# Substitutions in a nanobody against a beta/gamma crystallin domain

The surface this nanobody covers combines a methionine-rich stretch of strand with neighboring loops that carry several acidic residues. It belongs to a beta/gamma crystallin 'Greek key' domain-containing protein from Clupeocephala. Structures and binding outcomes alike are computed here, not measured.

Target sequence: MFGPTLEAYITMSKQSGGSYKIRIYSRPDFKGQMMELCDDCESTHESFQCRSIQSCNVMEGYWTLYEHPGFLGRQYFMAPGEYRKFTEWGAACATIGSFRRIAEF

Starting nanobody: QVQLVESGGGSVQAGGSLRLSCAASGKTSSVKLYGWFRQAPGKEREGVAALDARSGSTYYADSVKGRFTVSLDNAKNTVYLQMNSLKPEDTALYYCAAQFVRLVDPLRPSFYFYWGQGTQVTVSA

Co-folded model of the target and the binder:
Amino acid sequence: MFGPTLEAYITMSKQSGGSYKIRIYSRPDFKGQMMELCDDCESTHESFQCRSIQSCNVMEGYWTLYEHPGFLGRQYFMAPGEYRKFTEWGAACATIGSFRRIAEF
Amino acid sequence: QVQLVESGGGSVQAGGSLRLSCAASGKTSSVKLYGWFRQAPGKEREGVAALDARSGSTYYADSVKGRFTVSLDNAKNTVYLQMNSLKPEDTALYYCAAQFVRLVDPLRPSFYFYWGQGTQVTVSA
């Protein structure tokens, strides 16, 4: 599987001007419960009713989704765009425990 | 992991003032946003005021701007809502809420995870 490196995402994030916005959804195709964030989420377990993120719209900035809370486990690098199901970001399941902006340093 | 207990509700005549308190306990150092919400009979819950616990930035619904003030006493882990120039339309059950993430819209009830039980405010004509 070939895709942009983390360093490439950091570079693209710098060029996009540092604005961050992501909508996450509990069901595919932007259905179910929605939350719109502009900052990191260290634990979906403590911030959301569900642990499944099945679709998302990366509206501003570049983000990393992580399998576990605390930015641990498998990670998925996300460019701005629509992701109508979790397989579109390369995941085998919808479990996301944390996520954060791709920001400098 | 955060418990919220509201107090200070009651009955007051139009033009009066009340101060609501929300005592927070538990994992309070992780709270990024505190919010005040209200629900009148037969209506949906709506955002009233919110406060960013670190920066101190405040957010208000248009219907309460200039009349209500939200504040936080970090030493007591207590959030206040000072309500002045009260109107009968302010009659509602008032809730305190908390969230561990910063939100694009801090006044949207569905984005808050931790909730108190509510305190009743009744404003008579």

Numbering runs sequentially along each chain and follows no antibody scheme. The binder's CDR3 loop supplies most of the starting contacts, meeting the target's strand at Met34 to Leu37 and its loops around Asp39 and Glu46 to Gln49. Every substitution below lies in CDR3. Each variant is built on and compared with the template, the best design up to that point.

## Val101Ile

The binder's Val101 packs against the target's Leu37 and Cys41. Val101Ile is predicted to reduce binding, and the variant has no reliable pose. Isoleucine keeps the branched, nonpolar character but adds a carbon, so space here may be tight.

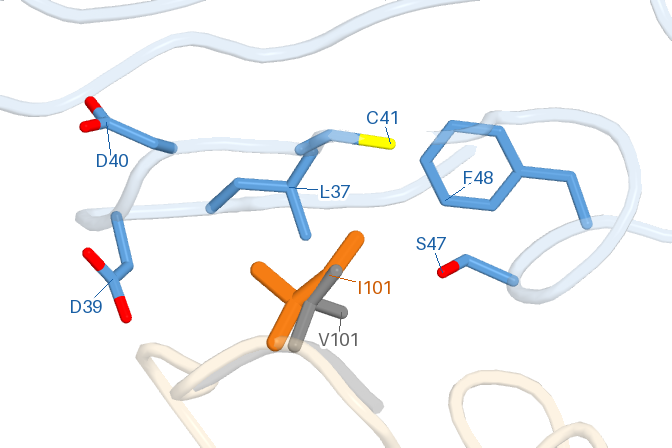
Val101Ile near the target's Leu37 and Cys41, with the old side chain gray, the new one orange and target residues blue. Each close-up shows one of several predicted models, with close polar atoms joined by dashes; the text counts only contacts that most of the models share.

## Phe111Leu

The binder's Phe111 rests on the target's Met34 and Met35. With Phe111Leu, predicted binding appears diminished, and the nanobody cannot be placed with confidence. Methionines pack well against aromatic faces, which leucine, though hydrophobic, cannot offer.

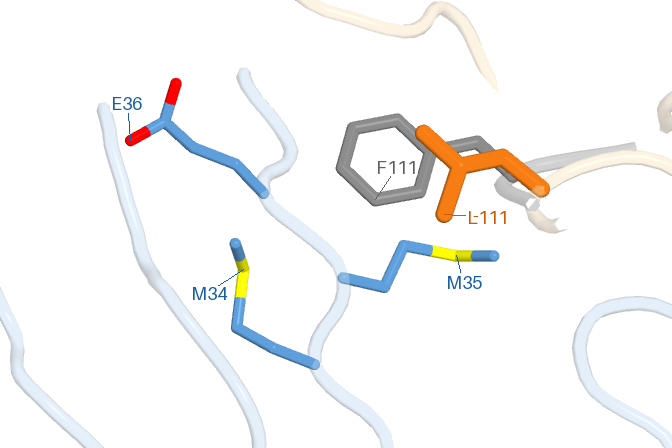
Phe111Leu beside the target's Met34, Met35 and Glu36.

## Val104Lys

The binder's Val104 touches the target's Lys21, Glu36 and Leu37, and forms a backbone-to-backbone hydrogen bond with Glu36. The prediction places Val104Lys below the template, with no dependable pose. Lysine could in principle pair with Glu36, but its length and the like charge of Lys21 may count against it.

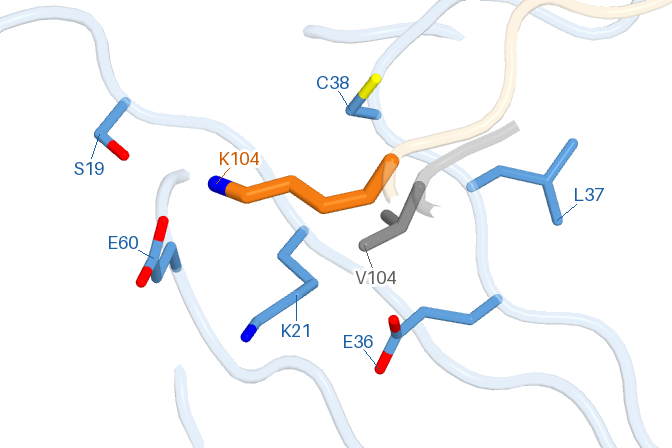
Val104Lys near the target's Lys21, Glu36 and Leu37.

## Arg102Phe

The binder's Arg102 lies against the target's Asp39 and forms a salt bridge with it. Arg102Phe is unfavorable for predicted binding and leaves the complex uncertain. A phenyl ring cannot pair with a carboxylate, so the lost charge is a likely cause.

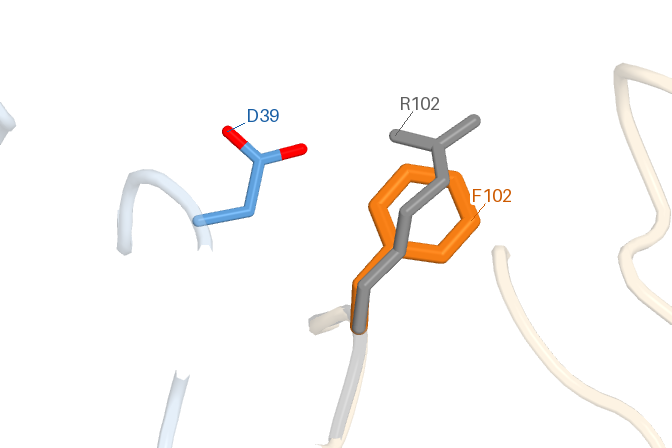
Arg102Phe beside the target's Asp39.

## Val104Ser

The binder's Val104 still sits among the target's Lys21, Glu36 and Leu37. Val104Ser is predicted to improve binding and becomes the template. Serine keeps the backbone pairing with Glu36 and adds hydrogen bonds to that residue's backbone and side chain. Packing on Lys21 and Leu37 disappears, as does the contact of binder Phe113 with target Phe48. A small hydroxyl seems to suit this polar spot on the strand.

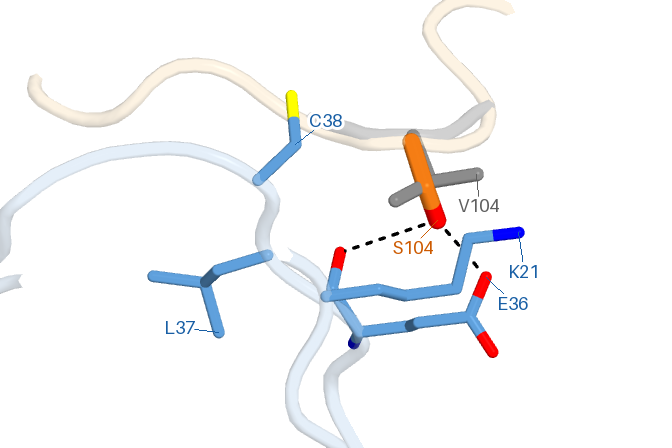
Val104Ser near the target's Lys21, Glu36 and Leu37.

## Val101Thr

In this template, binder Val101 touches the target's Leu37, Cys41 and Ser47. With Val101Thr, predicted binding appears enhanced, and the substitution is carried forward.

Threonine has nearly the shape of valine, with a hydroxyl replacing one methyl. It still packs on Leu37 and now hydrogen-bonds to the backbone of target Asp39 and Asp40, probably gaining polar anchors without added bulk. Elsewhere, binder Lys32 in CDR1 gains a salt bridge with Asp39, binder Gln99 gains a hydrogen bond to Ser47, and binder Phe113 returns to Phe48.

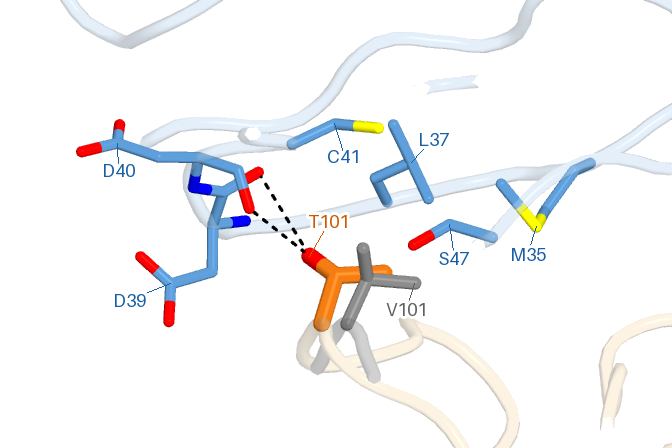
Val101Thr among the target's Leu37, Asp39, Asp40 and Cys41.

## Phe111Lys

The binder's Phe111 now covers the target's Met34, Met35 and Glu36. The prediction puts Phe111Lys far below the template, without a trustworthy pose. Although Glu36 is nearby, a flexible, charged chain is probably a poor replacement for a ring lying on methionines.

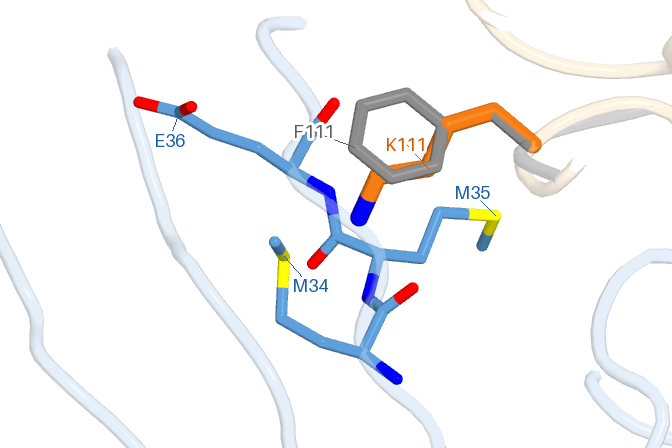
Phe111Lys, laid onto the earlier design's pose, beside the target's Met34, Met35 and Glu36.

## Ser104Val

The binder's Ser104 packs on and hydrogen-bonds to the target's Glu36. The reversion Ser104Val is about neutral for predicted binding, so serine stays. Valine keeps the backbone pairing and trades the hydroxyl's bonds for packing on target Lys21 and Leu37. Serine's earlier advantage thus seems to depend on context: with Thr101 present, either small residue serves.

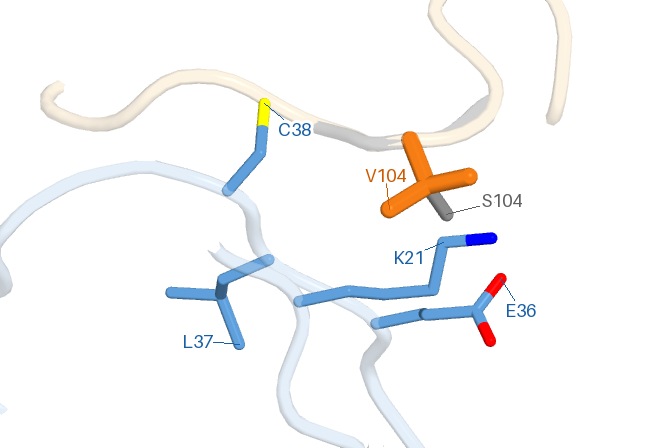
Ser104Val near the target's Lys21, Glu36 and Leu37.

## Gln99Arg

The binder's Gln99 packs on the target's Ser47 and hydrogen-bonds to both its backbone and side chain. Gln99Arg is predicted to reduce binding sharply, and no convincing complex emerges. Arginine is longer and its side chain only donates hydrogen bonds, so it may be unable to reproduce the amide's fit.

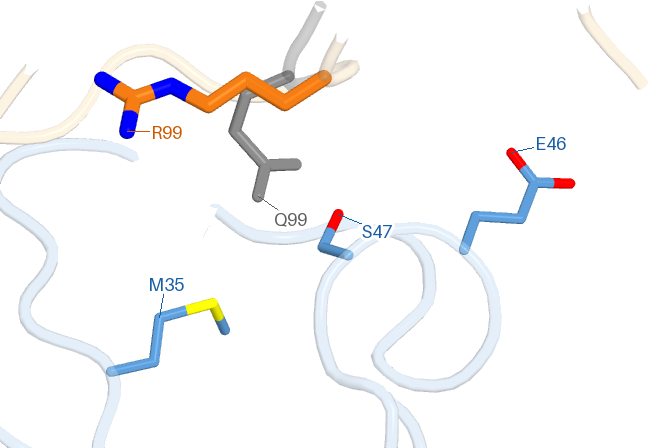
Gln99Arg near the target's Met35, Glu46 and Ser47.

## Thr101Leu

The binder's Thr101 touches the target's Leu37 and bonds to the backbone of Asp39 and Asp40. With Thr101Leu, predicted binding appears greatly diminished and the pose is unresolved. Leucine removes the hydroxyl and adds bulk. Together with the isoleucine result, this suggests a site with little room beyond the size of valine.

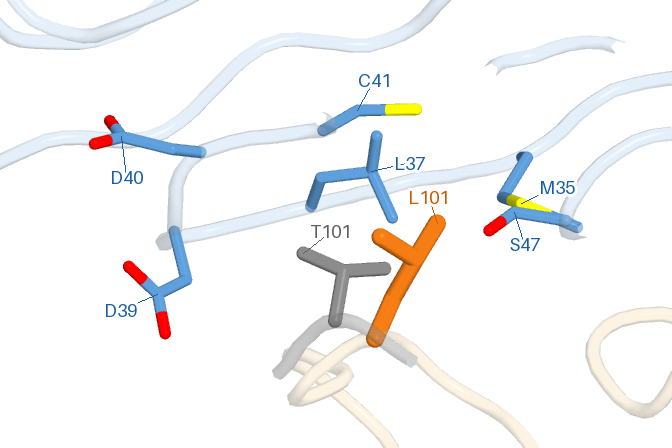
Thr101Leu among the target's Leu37, Asp39, Asp40 and Cys41.

## Leu103Ile

The binder's Leu103 packs on the target's Met35. The prediction ranks Leu103Ile above the template, and it is kept. Isoleucine touches the same methionine, while binder Thr101 loses its bond to the Asp39 backbone, so the contacts do not explain the gain. One possibility is that branching close to the backbone favors an extended conformation alongside the target's strand.

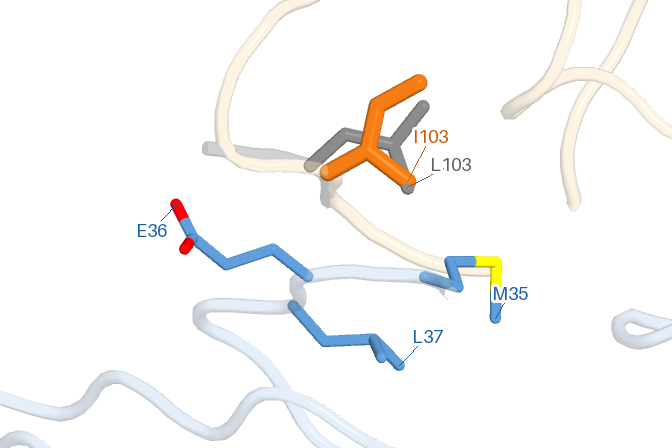
Leu103Ile beside the target's Met35, Glu36 and Leu37.

## Tyr114Met

The binder's Tyr114 hydrogen-bonds to the backbone of the target's Glu46. Tyr114Met is essentially neutral for predicted binding, and tyrosine stays. Methionine makes no persistent target contact. Binder Phe113 exchanges its contact with Glu46 for one with target Gln33, and binder Gln99 loses a hydrogen bond to Ser47. The tyrosine's bond therefore looks dispensable.

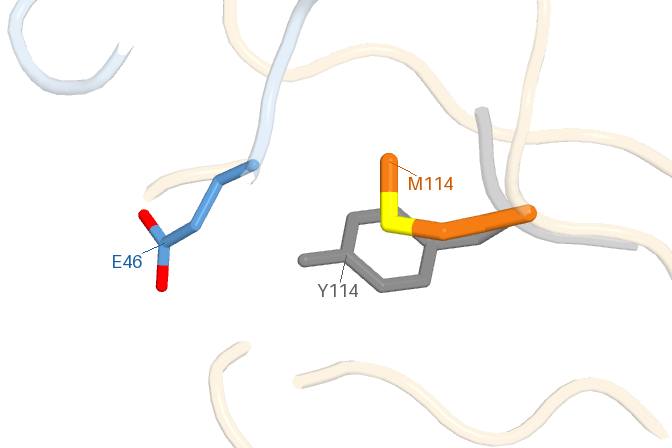
Tyr114Met beside the target's Glu46.

## Phe111Leu on the Ile103 template

The binder's Phe111 still spans the target's Met34, Met35 and Glu36, now with Thr101, Ile103 and Ser104 in the loop. Phe111Leu is predicted to reduce binding greatly, again with no reliable pose. The gains elsewhere in CDR3 apparently cannot make up for the missing ring.

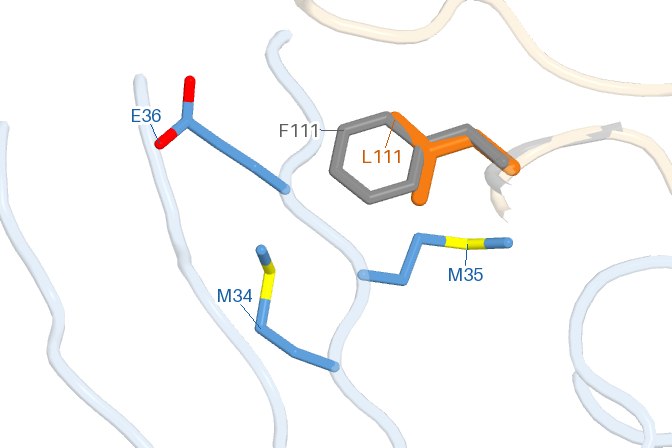
Phe111Leu near the target's Met34, Met35 and Glu36.

## Arg102Trp

The binder's Arg102 packs and forms a salt bridge with the target's Asp39, and pairs backbone to backbone with Cys38. With Arg102Trp, predicted binding appears much diminished. Tryptophan keeps the packing and the backbone bond, but the salt bridge goes, along with the one from binder Lys32. Asp39 loses both charged partners, which suggests that covering it is no substitute for pairing its charge.

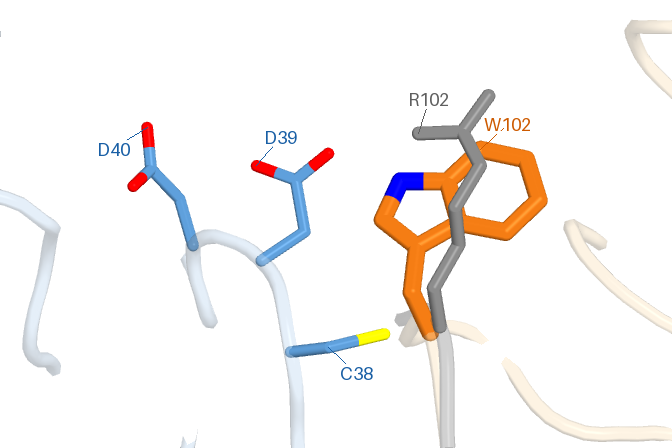
Arg102Trp beside the target's Cys38, Asp39 and Asp40.

## Arg108Phe

The binder's Arg108 only grazes the target's Met34. The prediction places Arg108Phe below the template. The ring finds no lasting contact with the target, despite the nearby methionine. The contacts leave the decline unexplained, though arginine may help support the loop's shape or complement the acidic surface from a distance.

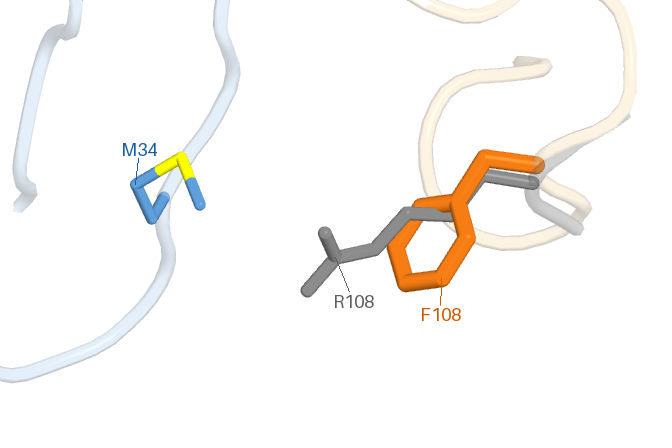
Arg108Phe near the target's Met34.

## Ser104Lys

The binder's Ser104 holds the target's Glu36 through backbone and side-chain hydrogen bonds. Ser104Lys is strongly unfavorable for predicted binding, and the nanobody has no clear placement. Lysine has now fared poorly in place of both valine and serine, consistent with a site that takes small residues but not a long cation near target Lys21.

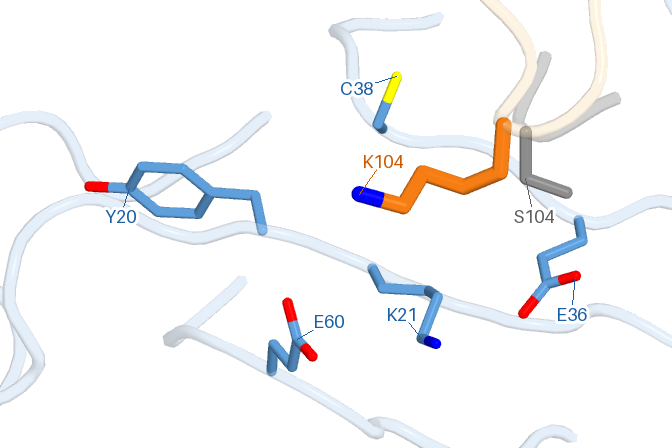
Ser104Lys near the target's Lys21, Glu36 and Cys38.

## Phe111Trp

The binder's Phe111 lies across the target's Met34, Met35 and Glu36. Phe111Trp is predicted to improve binding and becomes the template. Tryptophan keeps this packing and adds a hydrogen bond to the Met34 backbone, presumably through its indole NH. Binder Thr101 regains its bond to the Asp39 backbone, while binder Tyr114 loses its bond to Glu46. A broader aromatic face with a donor plausibly supplies what leucine and lysine could not.

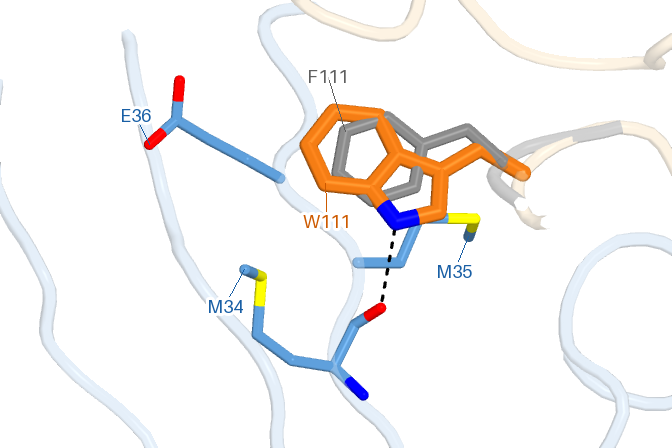
Phe111Trp beside the target's Met34, Met35 and Glu36.

## Ile103His

The binder's Ile103 packs on the target's Met35. With Ile103His, predicted binding appears severely diminished, and no credible pose is found. A polar imidazole probably matches this methionine less well than the aliphatic chains of leucine and isoleucine. The template is unchanged.

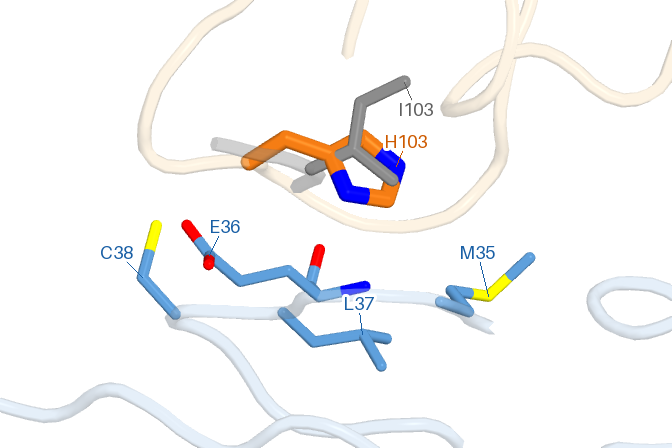
Ile103His beside the target's Met35, Glu36 and Leu37.

## The resulting design

The best design overall is Val101Thr + Leu103Ile + Val104Ser + Phe111Trp. Its predicted binding is far better than that of the starting nanobody, and its interface is modelled with confidence.

Final nanobody: QVQLVESGGGSVQAGGSLRLSCAASGKTSSVKLYGWFRQAPGKEREGVAALDARSGSTYYADSVKGRFTVSLDNAKNTVYLQMNSLKPEDTALYYCAAQFTRISDPLRPSWYFYWGQGTQVTVSA

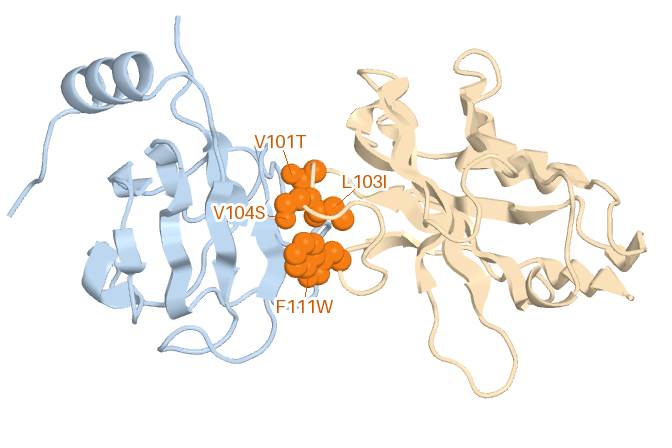
The whole final complex, with the target pale blue, the binder pale orange and the side chains that differ from the start as orange spheres.

## What this target wants from a binder

Along the target's strand, the predictions favor nonpolar cover for the methionines and hydrogen bonds to the backbone. Binder position 111 does best with a large aromatic over Met34 to Glu36, tryptophan ahead of phenylalanine. Position 103 favors an aliphatic residue on Met35, isoleucine ahead of leucine. Position 104 calls for a small residue that preserves backbone pairing with Glu36, with serine and valine comparable once Thr101 is present.

At the loops, the predictions favor compact polar groups and paired charges. Threonine at binder position 101 reaches the backbone of target Asp39 and Asp40 while touching Leu37. Binder Arg102 pairs with Asp39, joined by Lys32, and Gln99 holds target Ser47. The binder's Gln1, Lys27, Phe100 and Phe113 also meet the target's Glu46 to Gln49 stretch, though their contributions are untested. Tyr114 appears replaceable, at least by methionine.

The predictions argue against larger aliphatics at binder position 101, aromatics at 102, histidine at 103, leucine at 111 and phenylalanine at 108. Acidic as this surface is, new positive charge at 99, 104 or 111 also lowers predicted binding. The favored substitutions largely preserve the size or character of a side chain, and most add a hydrogen bond to the target's backbone.